# Mutating an antibody Fv against a transglutaminase-like protein

The starting design is an antibody Fv modelled against a transglutaminase-like domain-containing protein from Enterobacterales. Its heavy chain (HC) covers hydrophobic and polar patches, while its light chain (LC) meets an acidic stretch.

Target: MKNLINDVATEARALLNGILADCDTDDTTGTCLFASLLLARLAHSKGLLAVIRGGDGKADGGLFTIHGGYGHYWCEISINDELHIVDISADQFGFEGVIVKSINEAEGWPRYIPGNQDVVNAGVEELFNHGY

Starting design: VH: QVQLVQSGAEVKKPGASVKVSCKASGYTRGSGKLNWVRQAPGQGLEWMGEIKIGLTTTYYDEKFQGRVTMTRDTSISTAYMELSRLRSDDTAVYYCARYYFSGFQLHLYWGQGTTVTVSS VL: DIQMTQSPSFLSASVGDRVTITCRASQSIGDTLAWYQQKPEKAPKRLIYKASKLLSGVPSRFSGSGSGTEFTLTISSLQPEDFATYYCQQSKSKPRTFGQGTKLEIK

The two are predicted to dock like this:
């Protein structure tokens, strides 16, 4: 089951890399919402439950490092009610390009704190309406 | 939709500094990459540098090294470009432009431009 | 630095004409070239990236081609709203550099 999540994350990152190459860039900076949407859709196609999370890196959640908080998006993917944080664009902050982290392993960096979900959902809808 | 609104026109004397702001509105929670480009009257486009807003990493064209500083304040979604020791040939319209991924393409959104006039 | 040279600097054409603008890089940039349109007193607008890929919302009469050091922008049937200055830009290396521009005037 963890192997399936790792496989989906790796496949989603490969798809992201291909799309970025078509956009004449290898830099994931500014792509995290799109990357999370791509990951979530691929996860759903494999029968996994995925929810896009995000925050502003301040008072409304985000990705946190020893250097501070950053606005970011990622997915929570669950199998049998076990949640995993899955992030395919954290390399823009100096981490691995694919992170799969059980919610129960909250220790260590980076840390993910979900922000206001209504704001996240509005961003997803905006991407859909203007990016499709 | 992302919109970039720049600060108003500036008139400066040689030797002074100018700080142009670029405020993003709309959807901006993710990190971004912002470019600064200028255009002297009747001239072409000139790339000045870039800032990655997340880690605050910068790259400046050598022509501006030592005179330009690009910064950001994420609490108000605003980036800044400061150019010091102004000369008359720094008279130009200064644009910010931000990459934003949309529709499986990497779009570039531009501010409206800020006219900086340097005259003695 | 990679230098970008456009030709012609000025082009005068009629509505309905097919026009071609060329751009040459001082060294190979593969396909890492974009085309921009700028109308008077407006910010530039990106039309084409990766030499030939059209951004959404750009009319299909615009097309781009080339790789390496030689690139072209073609407008297949010129419209009145196409009066503008056109720039190429390389993104192979930093600093990013623009061509000097081609001003397209409608007869």
């Amino acid at each position: 089951m963890k192997n399936l999540i790792n496989d989906v994350a790796t496949e989603a990152r490969a798809l992201l890399n291909g799309i970025l190459a078509d956009c004449d860039t290898d830099d994931t900076t500014g792509t995290c919402l799109f990357a999370s949407l791509l990951l979530a859709r691929l996860a759903h196609s494999k029968g996994l439950l995925a929810v896009i999370r995000g925050g502003d890196g301040k008072a409304d959640g985000g990705l946190f490092t020893i250097h501070g908080g950053y606005g970011h998006y990622w997915c929570e993917i669950s199998i049998n009610d076990e949640l995993h944080i899955v992030d395919i664009s954290a390399d823009q902050f100096g981490f691995e390009g694919v992170i799969v982290k059980s919610i129960n392993e909250a220790e260590g960096w980076p840390r993910y704190i979900p922000g206001n979900q209504d704001v996240v959902n509005a961003g997803v809808e905006e991407l859909f309406n203007h990016g499709y | 939709q992302v919109q970039l609104v720049q600060s108003g026109a500036e008139v400066k004397k040689p030797g002074a500094s100018v700080k142009v702001s670029c405020k993003a509105s709309g959807y901006t929670r993710g990190s971004g990459k912002l470019n600064w480009v200028r255009q002297a009257p009747g001239q072409g486009l000139e790339w000045m540098g870039e800032i990655k807003i997340g880690l605050t990493t910068t790259y400046y064209d050598e022509k501006f090294q030592g005179r330009v500083t690009m910064t950001r304040d994420t609490s108000i979604s605003t980036a800044y470009m400061e150019l010091s020791r102004l000369r008359s040939d720094d008279t130009a319209v200064y644009y910010c432009a931000r990459y934003y991924f949309s529709g499986f393409q990497l779009h570039l959104y531009w501010g409206q431009g800020t006219t900086v006039t340097v005259s003695s | 630095d990679i230098q970008m040279t456009q030709s012609p600097s000025f082009l005068s054409a009629s509505v309905g004409d097919r026009v071609t603008i060329t751009c040459r890089a001082s060294q190979s940039i593969g396909d890492t070239l974009a085309w921009y349109q700028q109308k008077p007193e407006k910010a530039p607008k990106r039309l084409i990236y990766k030499a030939s890929k059209l951004l959404s919302g750009v009319p299909s009469r615009f097309s781009g081609s080339g790789s390496g050091t030689e690139f072209t922008l073609t407008i297949s049937s010129l419209q009145p709203e196409d009066f503008a200055t056109y720039y190429c830009q390389q993104s192979k290396s930093k600093p990013r550099t623009f061509g000097q521009g081609t001003k397209l005037e409608i007869k």

Every structure and binding outcome here is computed, not measured. Numbering is sequential along each chain, and residues without HC or LC belong to the target. Each mutant is built on and compared with the baseline, the best design so far.

## HC Gly30→Phe and HC Gln105→Phe

Problem: HC Gly30 in CDR-H1 grazes Cys32, Gly71, His72 and Tyr73; HC Gln105 in CDR-H3 brushes Cys23. Will two phenylalanines let the binder engage the target more strongly?

Solution: No, far less strongly, by prediction. No reliable pose emerges, possibly because one or both rings lack room.

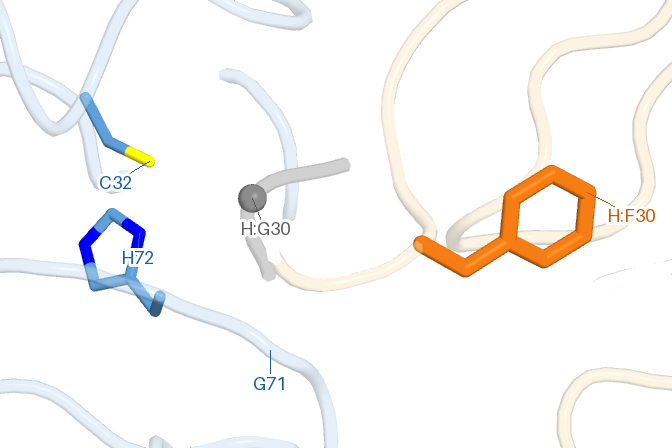
HC Gly30→Phe overlaid near Cys32, Gly71 and His72, with the old residue gray, the new orange and the target blue. Here and below, any dashes link polar atoms that lie close in one sampled model; a bond that most other predictions lack is treated as absent in the text.

## HC Tyr27→Glu and LC Thr32→Ser

Problem: HC Tyr27 in CDR-H1 touches Leu33 and Gly123 and hydrogen-bonds to Tyr73; LC Thr32 in CDR-L1 rests against Asp24. What would you expect from these mutations?

Solution: Expect stronger binding, probably; this becomes the baseline. HC Glu27 keeps the Tyr73 bond, and LC Ser32 hydrogen-bonds to Asp24, which may offset the lost ring packing. Either mutation could be responsible.

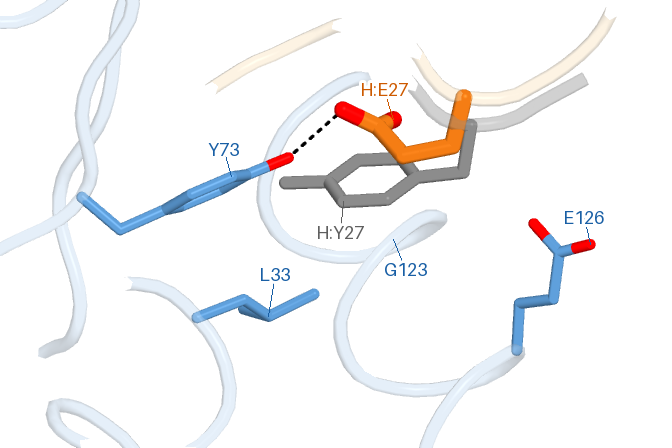
HC Tyr27→Glu with Leu33, Tyr73, Gly123 and Glu126.

## HC Arg29→Phe and HC Leu55→Lys

Problem: HC Arg29 in CDR-H1 lies along Gly55, Tyr73 and Val119 and salt-bridges Asp60; HC Leu55 in CDR-H2 touches Gln92 and Phe93. Would this mutant lose grip?

Solution: Yes, its predicted grip loosens greatly, leaving its placement uncertain. Losing a charge pair and putting a charge beside Phe93 may both hurt.

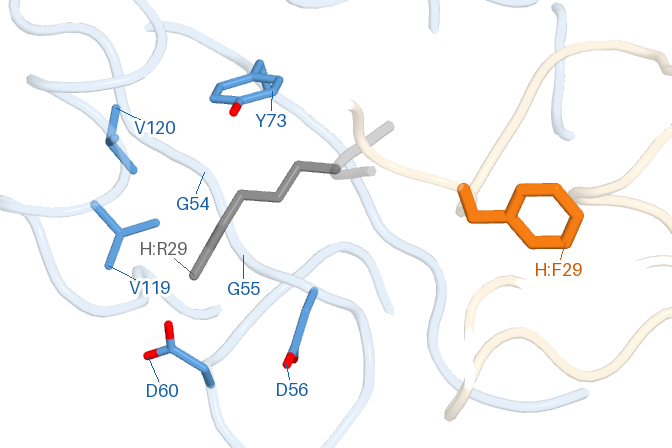
HC Arg29→Phe overlaid near Asp60, Tyr73 and Val119.

## HC Leu55→Gly and LC Tyr49→Phe

Problem: HC Leu55 leans on Gln92 and Phe93, and framework LC Tyr49 on Cys23. With glycine and phenylalanine there, would binding suffer?

Solution: Yes, predicted binding suffers badly, with no dependable pose. Glycine removes hydrophobic cover and phenylalanine removes a hydroxyl; either loss could matter.

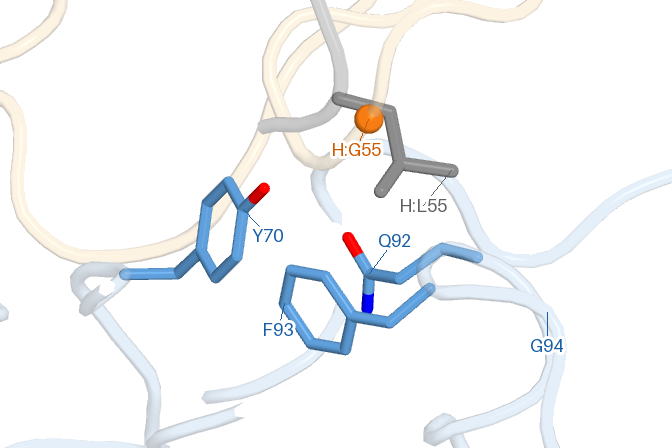
HC Leu55→Gly with Tyr70, Gln92 and Phe93.

## HC Glu27→Tyr and HC Arg29→Phe

Problem: HC Glu27 hydrogen-bonds to Tyr73, and HC Arg29 pairs with Asp60. What happens to binding when both turn aromatic?

Solution: Modelled binding deteriorates. HC Tyr27 touches Val119 instead of bonding to Tyr73, and HC Phe29 holds no lasting contact. A ring apparently cannot replace arginine's reach and charge.

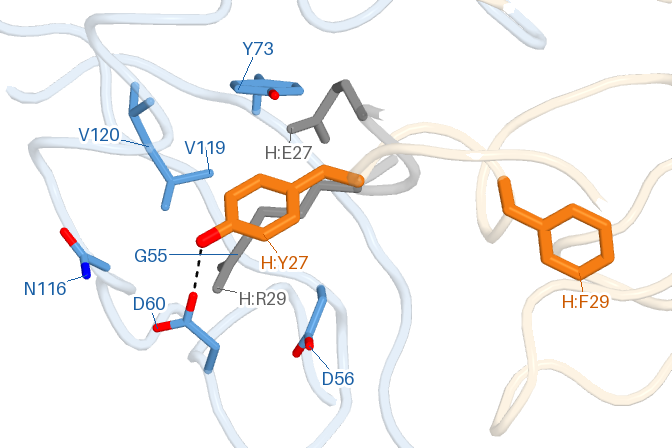
HC Glu27→Tyr and HC Arg29→Phe overlaid near Asp60, Tyr73 and Val119.

## HC Phe101→Asn and LC Ser91→Tyr

Problem: HC Phe101 in CDR-H3 nestles against Ile19, Thr31 and Phe34; LC Ser91 in CDR-L3 hydrogen-bonds to Asp24. Do these mutations reduce binding?

Solution: Yes, predicted binding falls sharply, and the pose is unresolved. Asparagine likely suits the hydrophobic patch poorly, while tyrosine may crowd Asp24.

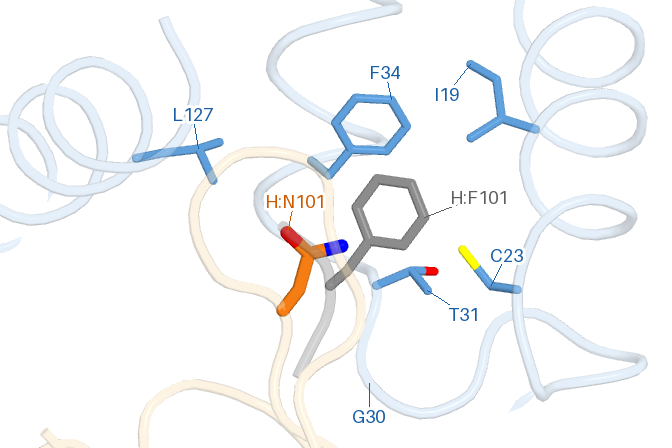
HC Phe101→Asn with Ile19, Thr31 and Phe34.

## HC Leu34→Met and HC Phe104→Tyr

Problem: HC Leu34 in CDR-H1 has no persistent target contact; HC Phe104 in CDR-H3 meets Ile19 and Phe34. Will this mutant engage more strongly?

Solution: Yes, far more strongly in the model, and it becomes the baseline. HC Tyr104 keeps the same partners, and HC Met34 gains none. Elsewhere, HC Glu27 gains Gly123 contact and a backbone hydrogen bond to Glu126, and HC Arg29 reaches Asp56. The mutated residues' own contacts do not explain the gain; CDR-H1 may sit differently.

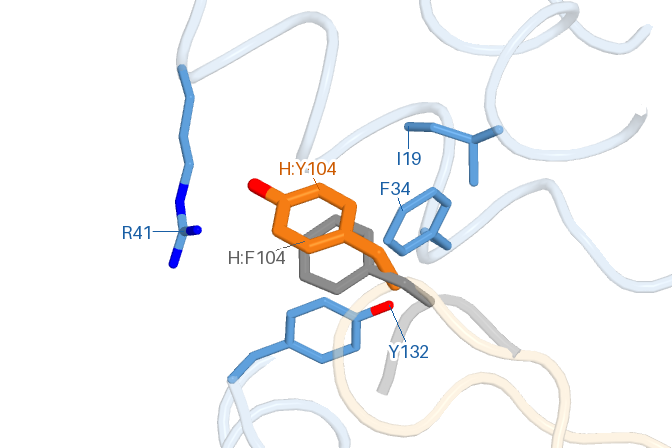
HC Phe104→Tyr with Ile19, Phe34 and Tyr132.

## HC Arg29→Leu and LC Lys53→Tyr

Problem: HC Arg29 salt-bridges Asp60, and LC Lys53 in CDR-L2 salt-bridges Asp22. What would you expect from these neutral replacements?

Solution: Expect much weaker binding. No trustworthy pose remains, plausibly because two acidic residues lose their partners.

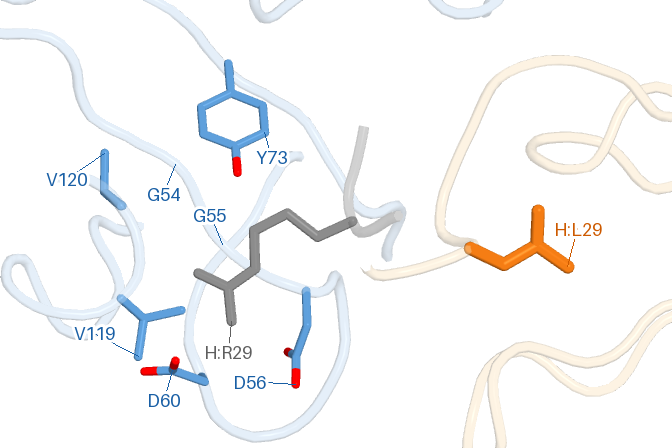
HC Arg29→Leu overlaid near Asp56, Asp60 and Tyr73.

## HC Leu106→Met and LC Ser32→Arg

Problem: HC Leu106 in CDR-H3 touches Cys23; LC Ser32 hydrogen-bonds to Asp24. Would the binder lose grip with these longer side chains?

Solution: Yes, its computed grip loosens greatly. HC Met106 adds Thr25 and LC Arg32 salt-bridges Asp24, but HC Glu27 loses Gly123 and Glu126, and HC Ser31 loses its bond to Gly71. Extra bulk may shift the binder, making local gains costly elsewhere.

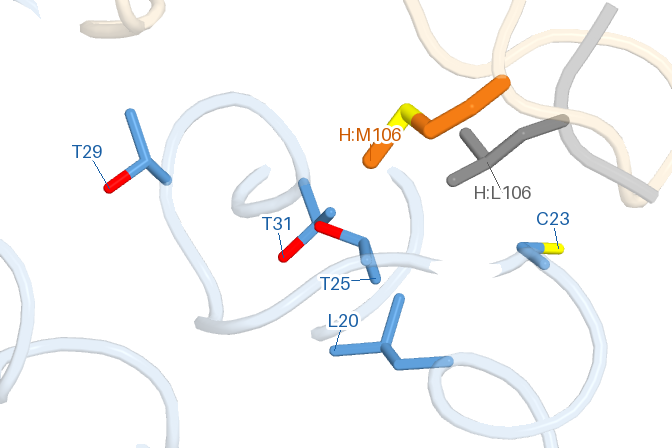
HC Leu106→Met with Cys23 and Thr25.

## HC Thr56→Gly and LC Ser91→Lys

Problem: HC Thr56 in CDR-H2 lacks a regular target partner; LC Ser91 hydrogen-bonds to Asp24. Would binding suffer with these mutations?

Solution: No, predicted binding improves, giving a new baseline. HC Gly56 gains no partner, and LC Lys91 only skims Asp24. Hydrogen bonds form from HC Tyr104 to Tyr132 and from the HC Gln1 backbone to Glu126, while HC Lys52 loses its Asp27 salt bridge. Positive charge near the acidic stretch or a freer loop may help, but the contacts cannot say which.

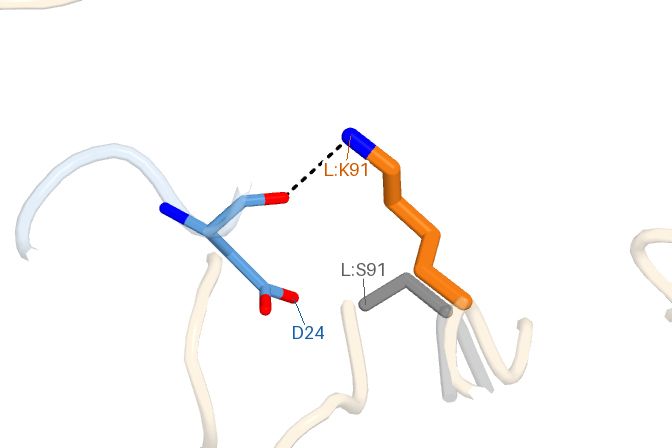
LC Ser91→Lys with Asp24.

## HC Lys52→His and HC Gly103→His

Problem: HC Lys52 in CDR-H2 brushes Thr29; HC Gly103 in CDR-H3 lightly meets Phe34 and His130 through Tyr132. What happens to binding with two histidines?

Solution: Predicted binding deteriorates greatly. HC His52 hydrogen-bonds to the Gln92 backbone, and HC His103 to those of His130 and Gly131. However, HC Glu27 loses its Glu126 bond and its packing against Leu33 and Tyr73, suggesting a displaced CDR-H1.

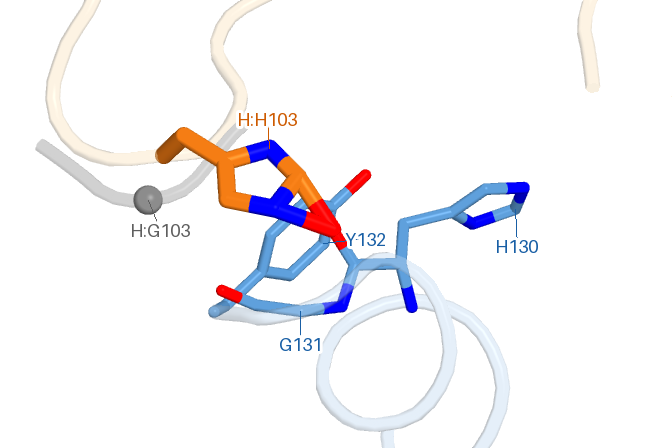
HC Gly103→His with His130, Gly131 and Tyr132.

## LC Lys50→Ile and LC Lys53→Tyr

Problem: Both CDR-L2 lysines touch Asp22; LC Lys50 also meets Asp24 and hydrogen-bonds to the Ala21 backbone. Does replacing them reduce binding?

Solution: Yes, modelled binding drops steeply, without a settled pose. This acidic stretch probably favors positive neighbours even without steady salt bridges.

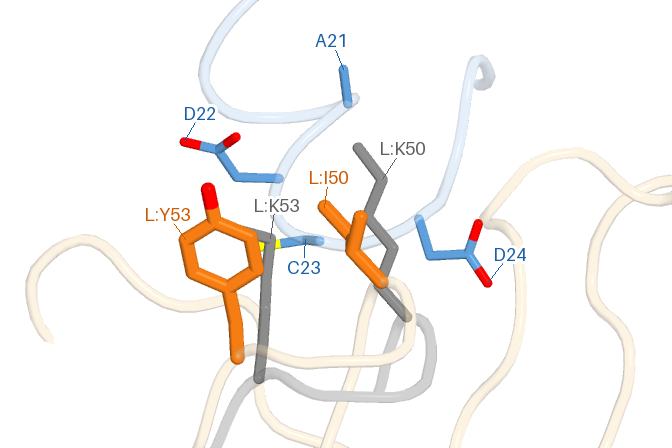
LC Lys50→Ile and LC Lys53→Tyr with Ala21, Asp22 and Asp24.

## HC Arg29→Phe and HC Gly103→Leu

Problem: HC Arg29 holds Asp60 through a salt bridge and a hydrogen bond; HC Gly103 skirts Phe34 and His130 through Tyr132. Will hydrophobic replacements engage more strongly?

Solution: No, far less strongly, by prediction. Neither keeps a consistent contact, and HC Glu27 loses Leu33 and Tyr73. Lost charge and added bulk may both unseat the loops.

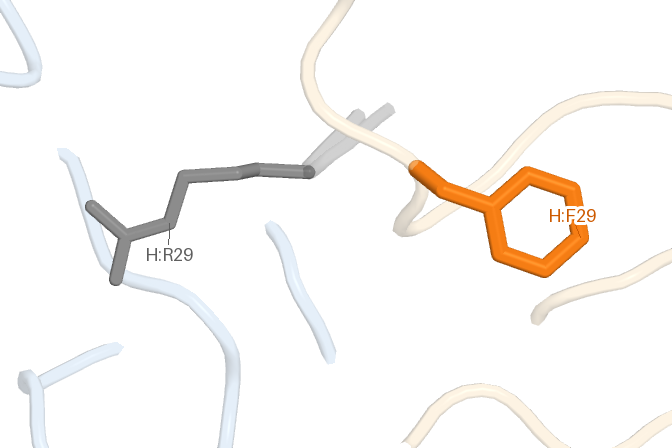
HC Arg29→Phe in overlay, with no target residue near enough to draw.

## HC Arg29→Phe and HC Lys52→Asp

Problem: HC Arg29 contacts Gly55, Asp56, Asp60, Tyr73 and Val119; HC Lys52 grazes Thr29. What would you expect from this mutant?

Solution: Expect much weaker binding, with no credible pose. Removing two positive charges and adding a negative one likely suits this acidic surface poorly.

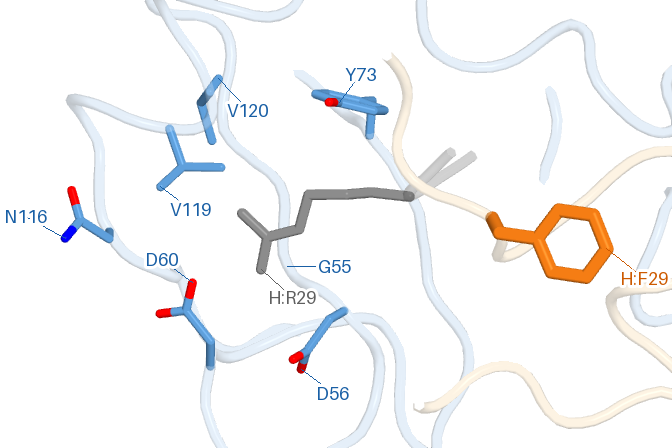
HC Arg29→Phe overlaid near Asp56, Asp60 and Tyr73.

## What the target wants

The best design carries HC Tyr27→Glu, HC Leu34→Met, HC Thr56→Gly, HC Phe104→Tyr, LC Thr32→Ser and LC Ser91→Lys. Its interface is confidently modelled, and its predicted binding is far better than the start's.

Final design: VH: QVQLVQSGAEVKKPGASVKVSCKASGETRGSGKMNWVRQAPGQGLEWMGEIKIGLGTTYYDEKFQGRVTMTRDTSISTAYMELSRLRSDDTAVYYCARYYFSGYQLHLYWGQGTTVTVSS VL: DIQMTQSPSFLSASVGDRVTITCRASQSIGDSLAWYQQKPEKAPKRLIYKASKLLSGVPSRFSGSGSGTEFTLTISSLQPEDFATYYCQQKKSKPRTFGQGTKLEIK

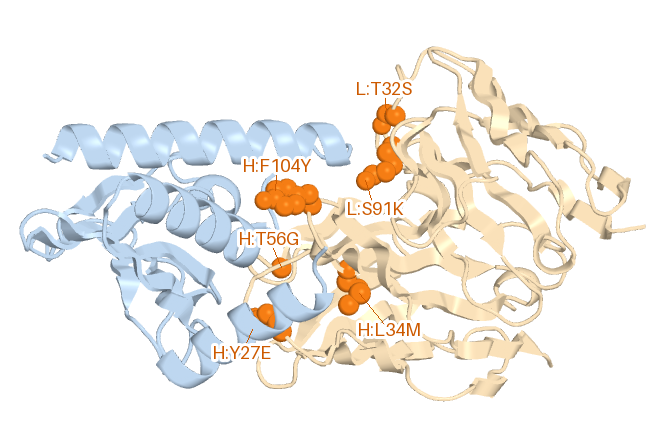
The final complex, with the target pale blue, the binder pale orange and mutated side chains as orange spheres.

Because mutations come in pairs, single-position preferences remain inferences. The predictions favor arginine at HC 29 for Asp60, a hydrogen-bonding glutamate at HC 27 for Tyr73, aromatics at HC 101 and HC 104 against Ile19 and Phe34, and leucine at HC 55 beside Phe93. Around Asp22 and Asp24, they favor lysines at LC 50, LC 53 and LC 91, with a small hydrogen-bond donor at LC 32.

They disfavor hydrophobic replacements for the positive residues facing aspartates, and bulk in place of HC Gly30 or HC Gly103. They also disfavor larger side chains that gain local contacts while CDR-H1 loses its own.